Student: What is the target?

Tutor: It is a bacterial antidote protein of the HigA family, the antitoxin of a toxin-antitoxin module. Our binder is a nanobody.

Student: Here is the target sequence: MKTRDRRPTSVGEMLKEEFLLPLGLTQREFAEHLGLEVKAINRLVNNKTSISPIMALKIASALGTTPEFWMNLQIANDLWELKNSDIELPRPISA

And the starting nanobody: QVQLVESGGGLVQAGGSLRLSCAASGSLSNVQREGWYRQAPGKQRELVAAINIQGQIRYADSVKGRFTLSRDNAKNTVYLQMNSLKPEDTAVYYCNVIDGRSYWGQGTQVTVSS

Here is the predicted structure of the unmutated complex.
Amino acid sequence: MKTRDRRPTSVGEMLKEEFLLPLGLTQREFAEHLGLEVKAINRLVNNKTSISPIMALKIASALGTTPEFWMNLQIANDLWELKNSDIELPRPISA
Amino acid sequence: QVQLVESGGGLVQAGGSLRLSCAASGSLSNVQREGWYRQAPGKQRELVAAINIQGQIRYADSVKGRFTLSRDNAKNTVYLQMNSLKPEDTAVYYCNVIDGRSYWGQGTQVTVSS
Repeated sequence: MKTRDRRPTSVGEMLKEEFLLPLGLTQREFAEHLGLEVKAINRLVNNKTSISPIMALKIASALGTTPEFWMNLQIANDLWELKNSDIELPRPISA
Repeated sequence: QVQLVESGGGLVQAGGSLRLSCAASGSLSNVQREGWYRQAPGKQRELVAAINIQGQIRYADSVKGRFTLSRDNAKNTVYLQMNSLKPEDTAVYYCNVIDGRSYWGQGTQVTVSS
């Protein structure tokens, strides 16, 4: 029996559930620490925007992670979404 | 695949001490944060102590000065030394490691009697 891979934790889920909530930080407090509007953090937490490299650097510095951790989460999520959709992909070019 | 194994829980009288251990089985290549959470019956899970890759440690206010988080790199093991235990510390304690995803142990019971 073939099963689809489980959906990876989204950047928004990871940020909210594993960092902000446990640290007792509101989205507003976190945004202020980063010098950003709260709307930018809210959009990221709710998966309304992809994390950019600049944002990954800022978040990583603030939370004591690597920026690659956040970018790799985004990549994994994006590829999972596409692989589990009905998009049409080009056929292989003959080797 | 990583599995986290907690040990060191048990029953202790108020004022006593326990040392919790968390050992990882499997390969952890890029640990981003590790630490301990706890959950008492009917309450939400709360962070007890965590250390990030910069070595900064955060303690819950309720445990500051009583609990100490440490790591033995040679044994790839994280410890939570819990001193001056109070009945309010009674909970299931969970090890947590973030490395590509969030890993959780099965938990170890700590019960502090008065």

Where do they meet?

Tutor: The site spans the target's helical residues M14, E18, F19, P22, L23, L63 and F69, and loop residues including T9 and G64 to T66. Both chains are numbered sequentially, without an antibody scheme. Every structure and every verdict on binding here comes from computation, not experiment.

Student: Each trial mutates the parent, the best nanobody so far. What does Q32I/R33M/G100L do?

Tutor: It is predicted to destabilize the complex severely, and no reliable pose emerges. In the parent's CDR1, Q32 hydrogen-bonds to the target's T66 and rests against T65 and F69. Isoleucine cannot make those side-chain bonds, though any of the three mutations could be responsible.

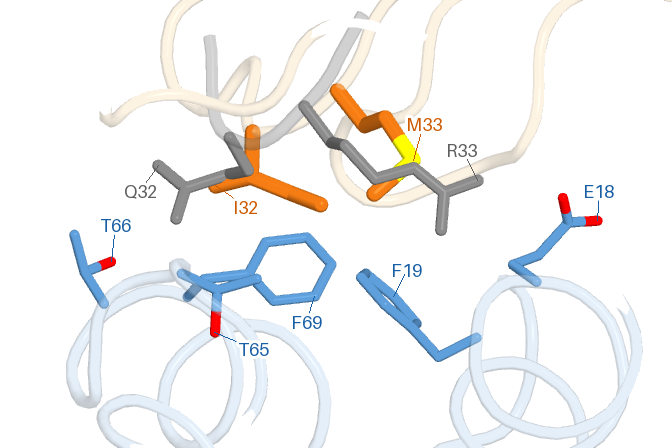
Q32I and R33M near target E18, F19, T66 and F69, with old side chains gray, new ones orange and target residues blue. These views use one predicted model apiece and draw its polar contacts as dashes; the text follows the consensus of the predictions, so the two can differ.

Student: And R33W/R101Y/S102R?

Tutor: It comes out far behind in the prediction. R102 in CDR3 gains salt bridges to target E13 and E18, but W33 gives up the bond to E18's backbone, Y101 finds no lasting partner, and binder R58 loses its bond to target L23. New salt bridges do not guarantee a better interface.

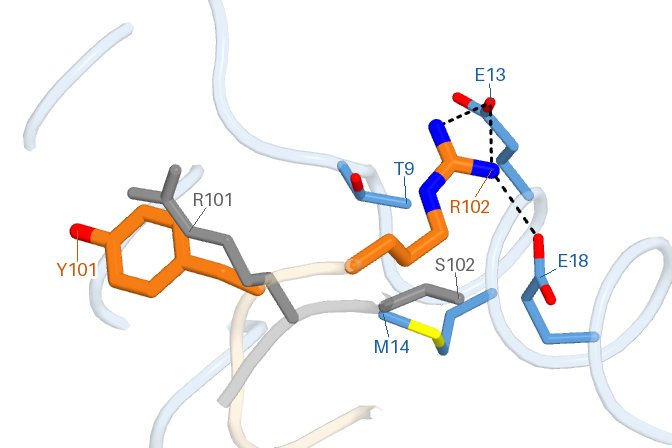
S102R and R101Y with target T9, E13, M14 and E18.

Student: What about Q32E/R58L/S102G?

Tutor: Binding is predicted to diminish sharply, with no dependable pose. All three original side chains can donate hydrogen bonds, and they engage target T66, L23's backbone and E18 respectively. None of the replacement side chains is a donor, which may explain it.

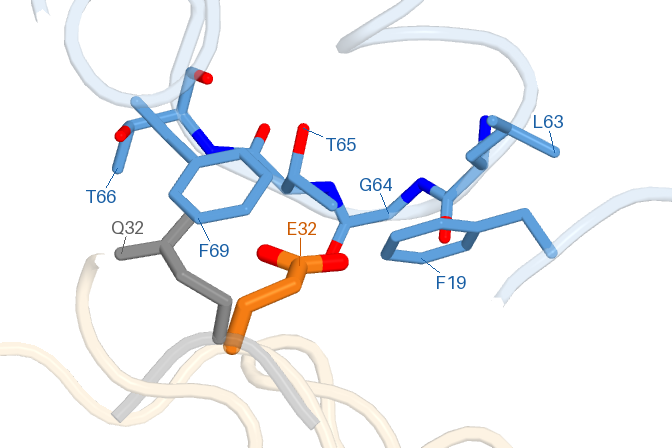
Q32E overlaid on the parent's pose, near target T65, T66 and F69.

Student: How does N52Q/N96F/G100R fare?

Tutor: It is predicted to be very damaging, and the nanobody's placement becomes uncertain. N52 in CDR2 lies against target G64, while N96 and G100 only graze the target. All three grow, so crowding is plausible.

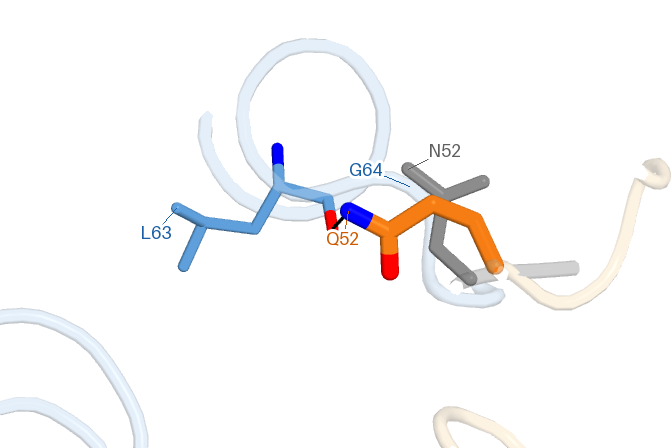
N52Q beside target L63 and G64.

Student: What happens with R33M/R58H/R101E?

Tutor: This trial is predicted to stabilize the complex and becomes the parent. M33 and H58 keep the packing on target F19 and L23, though both arginines' hydrogen bonds go. R101 merely brushed M14, whereas E101 bonds to the side chain and backbone of target T9. Glutamate may also suit the arginine-rich N-terminus nearby, but the credit is shared.

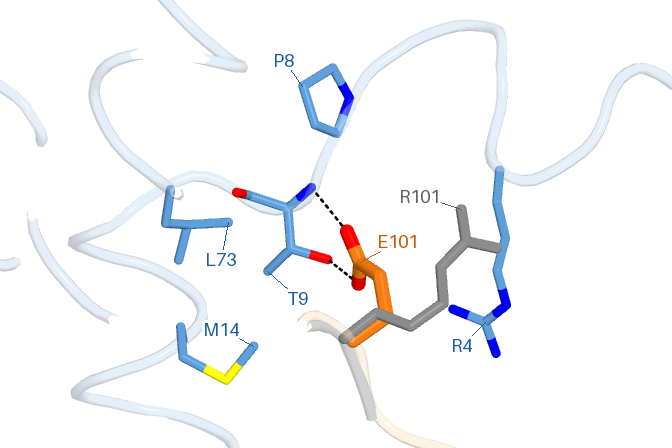
R101E with target R4, P8, T9 and M14.

Student: And M33R/Q54K/Q56R?

Tutor: The prediction puts it far behind, without a trustworthy pose. M33 loses its methionine side chain against target F19, and two long, positive residues arrive beside G64, where they may lack an acidic partner.

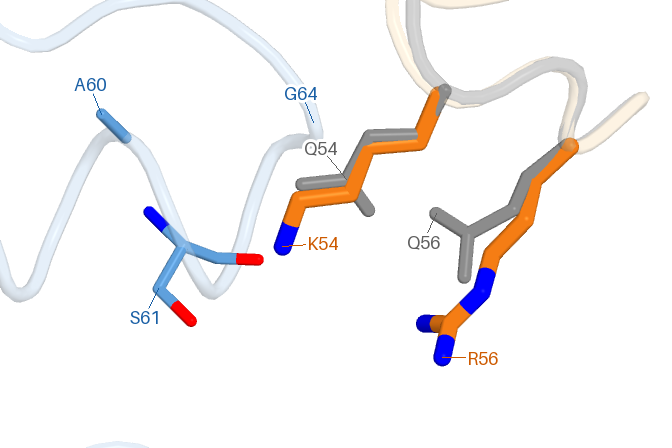
Q54K and Q56R overlaid on the parent's pose, near target A60, S61 and G64.

Student: What of N52L/E101N/S102H?

Tutor: A large loss of binding is predicted, and no pose is convincing. The parent's N52 bonds to the backbone of target L63, which a leucine side chain cannot do. The groups bonding to T9 and E18 change too, so the cause is unresolved.

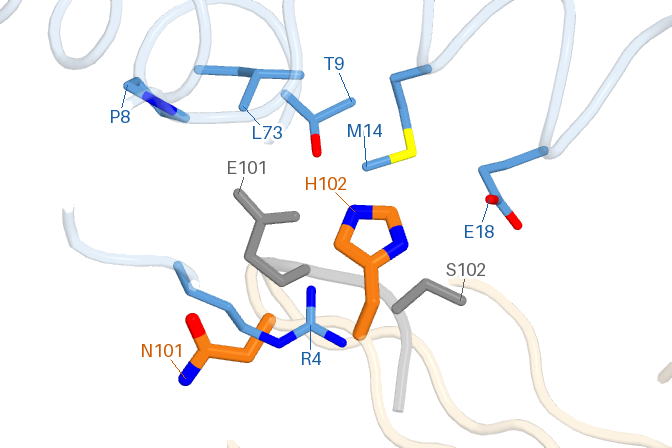
S102H and E101N overlaid on the parent's pose, near target T9, M14 and E18.

Student: How about Q32E/N52V/I98L?

Tutor: It is predicted to destabilize the complex greatly, leaving the pose undetermined. Two polar anchors change, along with I98 in CDR3, which sits on target M14, F19 and F69. Leucine is similarly hydrophobic but branches differently, and might fit that patch less well.

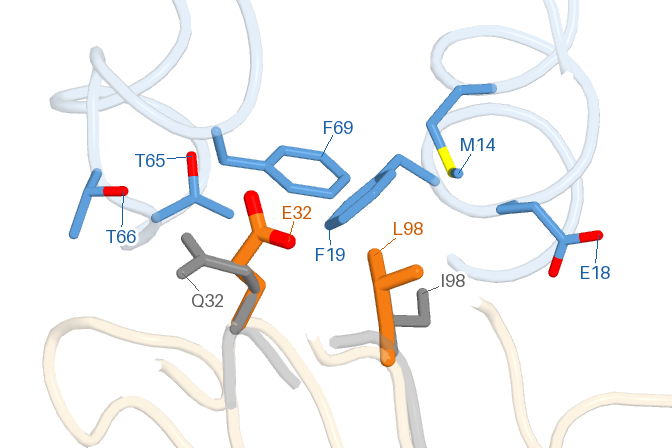
Q32E and I98L overlaid on the parent's pose, near target M14, F19, T66 and F69.

Student: And H58K/G100A/E101R?

Tutor: It is predicted to be tolerated, about level with the parent, which stays. K58 still lies on target L23, and A100 touches as lightly as glycine. R101 drops the T9 bonds and rests against the like-charged target R6, while binder I98 gains contact with E18. The T9 bonds therefore seem dispensable here.

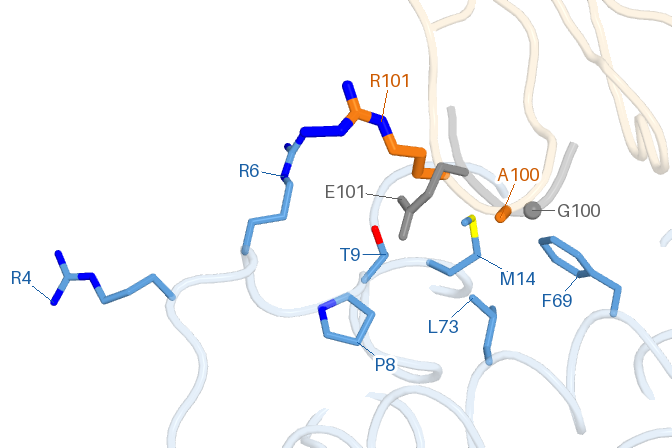
E101R and G100A with target R6, T9, F69 and L73.

Student: What does I53L/Q56N/H58D do?

Tutor: It is predicted to be highly damaging, and no clear pose forms. The parent's I53 packs on target T65 and makes a backbone bond with G64, an arrangement leucine may disturb. Aspartate also seems a poor match for the hydrophobic target L23.

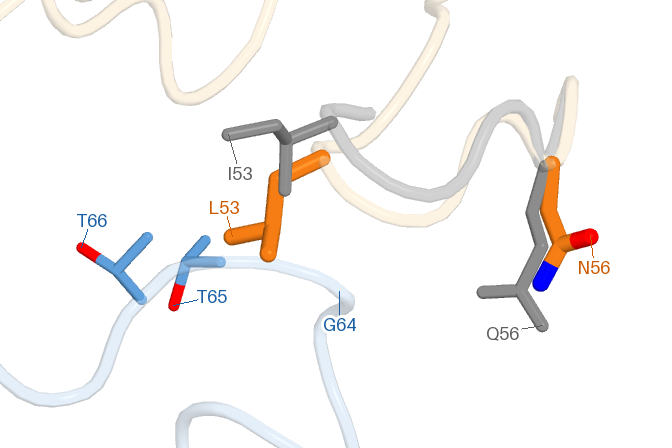
I53L and Q56N overlaid on the parent's pose, near target G64, T65 and T66.

Student: And M33R/H58R/E101Y?

Tutor: It falls far behind in the prediction. R33 regains the bond to target E18's backbone but loses the packing on F19, while R58 stays on L23. Y101 trades the T9 bonds for no stable contact, and binder N52 lets go of L63.

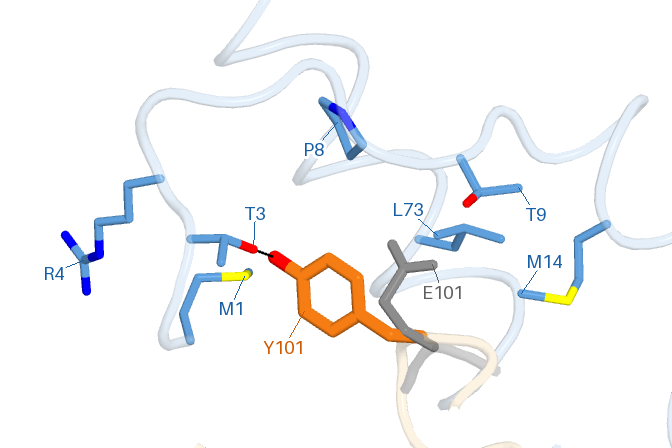
E101Y with target R4, P8, T9 and M14.

Student: What about N30M/N52D/I53V?

Tutor: Predicted binding diminishes steeply, with no reliable pose. N30 only skims target T66. Aspartate at 52 cannot donate the bond to L63's backbone, and valine offers T65 less surface, so either could matter.

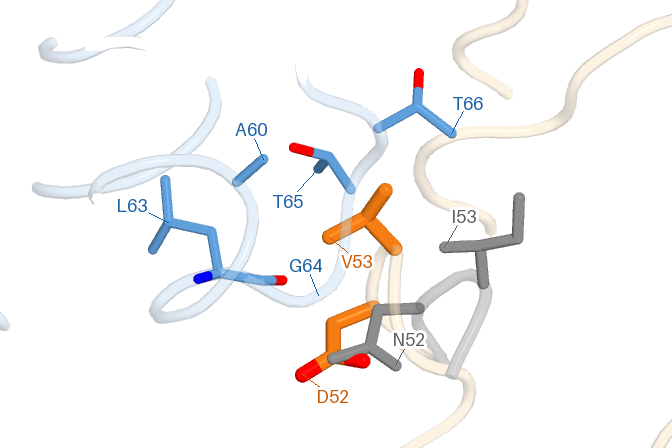
I53V and N52D overlaid on the parent's pose, near target L63, G64 and T65.

Student: How does E34S/D99S/G100A fare?

Tutor: It is predicted to boost binding, and all three mutations carry forward. Position 34 has no lasting contact before or after, S99 now brushes target M14 and F69, and A100 stays peripheral. Binder I98 exchanges contact with F69 for E18. These contacts explain little, though removing two acids near a site containing E18 may help.

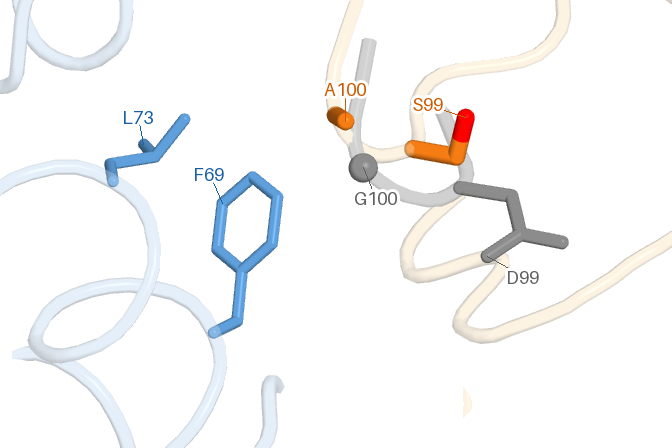
G100A and D99S near target F69 and L73.

Student: And Q32H/N52I/I98Y?

Tutor: It is predicted to destabilize the complex badly, and the pose is unresolved. The amides bonding to target T66 and L63 both go, and tyrosine may be too bulky for I98's place against M14, E18 and F19.

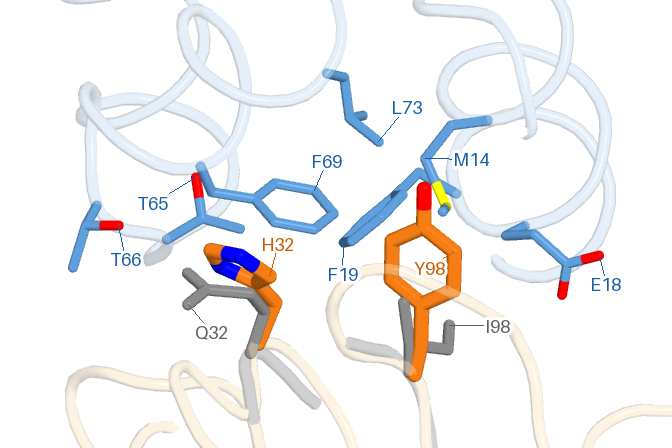
I98Y and Q32H overlaid on the parent's pose, near target M14, F19 and T66.

Student: What happens with L28T/N52T/Q54A?

Tutor: It comes out ahead in the prediction and becomes the parent. T52 bonds to target G64's backbone, where N52 bonded to L63's. A54 takes over I53's backbone bond with G64, and binder Q56 now packs there too. Position 28 makes no steady contact either way. Smaller side chains may let CDR2 settle around the glycine, though no mutation is isolated.

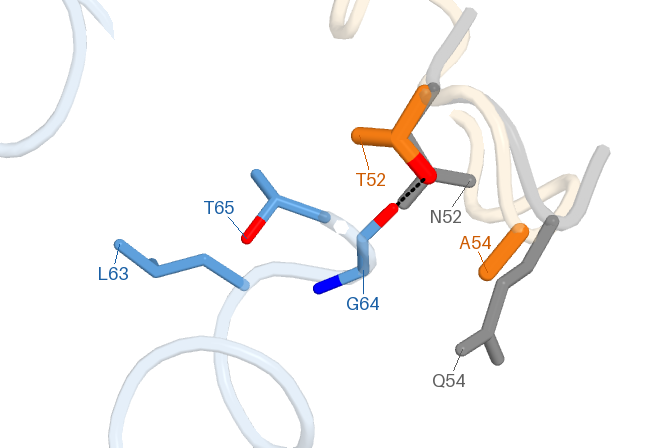
N52T and Q54A beside target L63, G64 and T65.

Student: And T52I/A54L/A100L?

Tutor: It is predicted to be very damaging. I52 packs on target L63 to T65, L54 keeps the backbone bond, and L100 reaches F69, N72 and L73. However, T52's hydrogen bond disappears, and binder I53 and Q56 lose T66 and G64 respectively. Extra hydrophobic contact apparently fails to compensate.

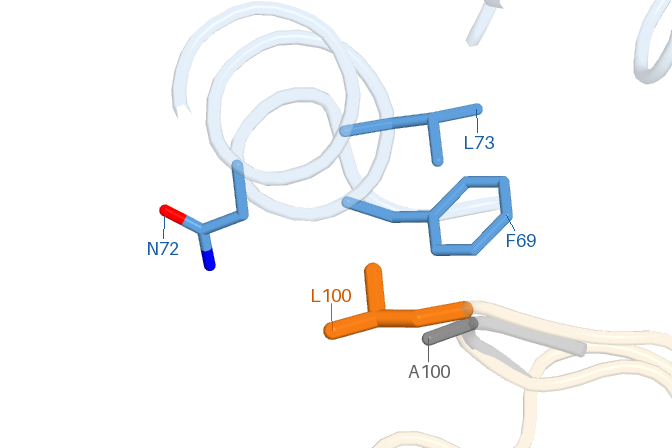
A100L against target F69, N72 and L73.

Student: What about A54P/S99T/E101R?

Tutor: It ends up far behind in the prediction, with no credible pose. Proline has no backbone NH and could disrupt A54's bond with target G64. T99 adds bulk near F69, and the acid bonding to T9 goes, although E101R was tolerated in an earlier combination.

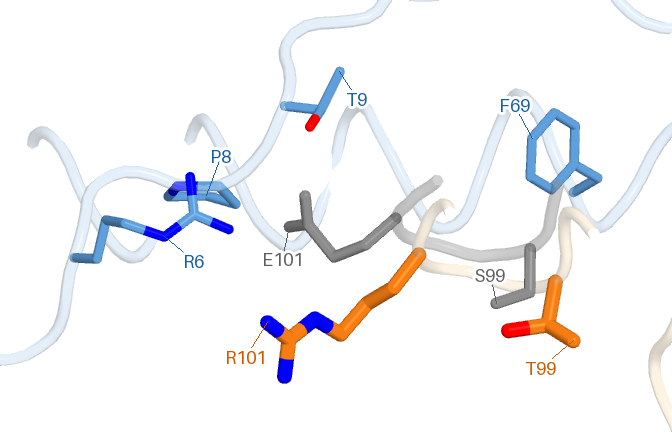
E101R and S99T overlaid on the parent's pose, near target R6, T9 and F69.

Student: Which design is best overall?

Tutor: The one combining R33M/R58H/R101E, E34S/D99S/G100A and L28T/N52T/Q54A. It is predicted to bind far better than the start, with a confidently modelled interface.

Its sequence is: QVQLVESGGGLVQAGGSLRLSCAASGSTSNVQMSGWYRQAPGKQRELVAAITIAGQIHYADSVKGRFTLSRDNAKNTVYLQMNSLKPEDTAVYYCNVISAESYWGQGTQVTVSS

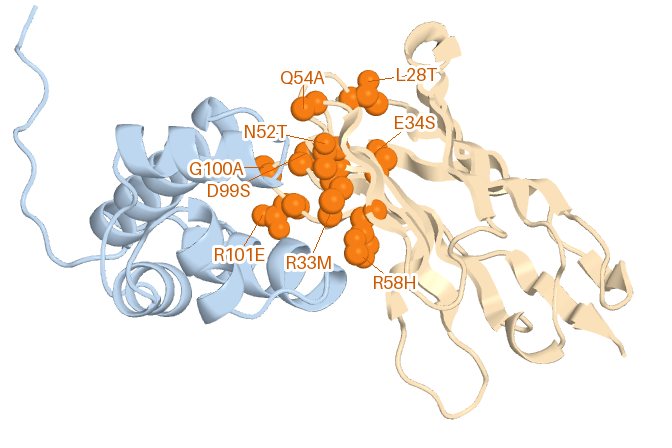
The final complex, with the target pale blue, the binder pale orange and side chains that differ from the start as orange spheres.

Student: So what does this target want?

Tutor: The predictions favor a compact CDR2 around target G64, with a small hydrogen-bonding T52, a small A54, I53 on T65 and T66, and Q56 bonding to G64's backbone. They favor keeping the amide of Q32 at T66 and the branched I98 on M14 and F19. The hydrophobic stretch of F19, P22 and L23 is covered by binder M33, framework Y37 and L47, and H58. In CDR3, small residues suit 99 and 100, and glutamate at 101 reaches T9, though arginine can be tolerated.

The predictions disfavor combinations with purely hydrophobic residues at 52, bulk at 54 or 100, tyrosine at 101, or replacements of Q32, I53, I98 or S102. Since mutations always come in threes, each single-position preference remains an inference.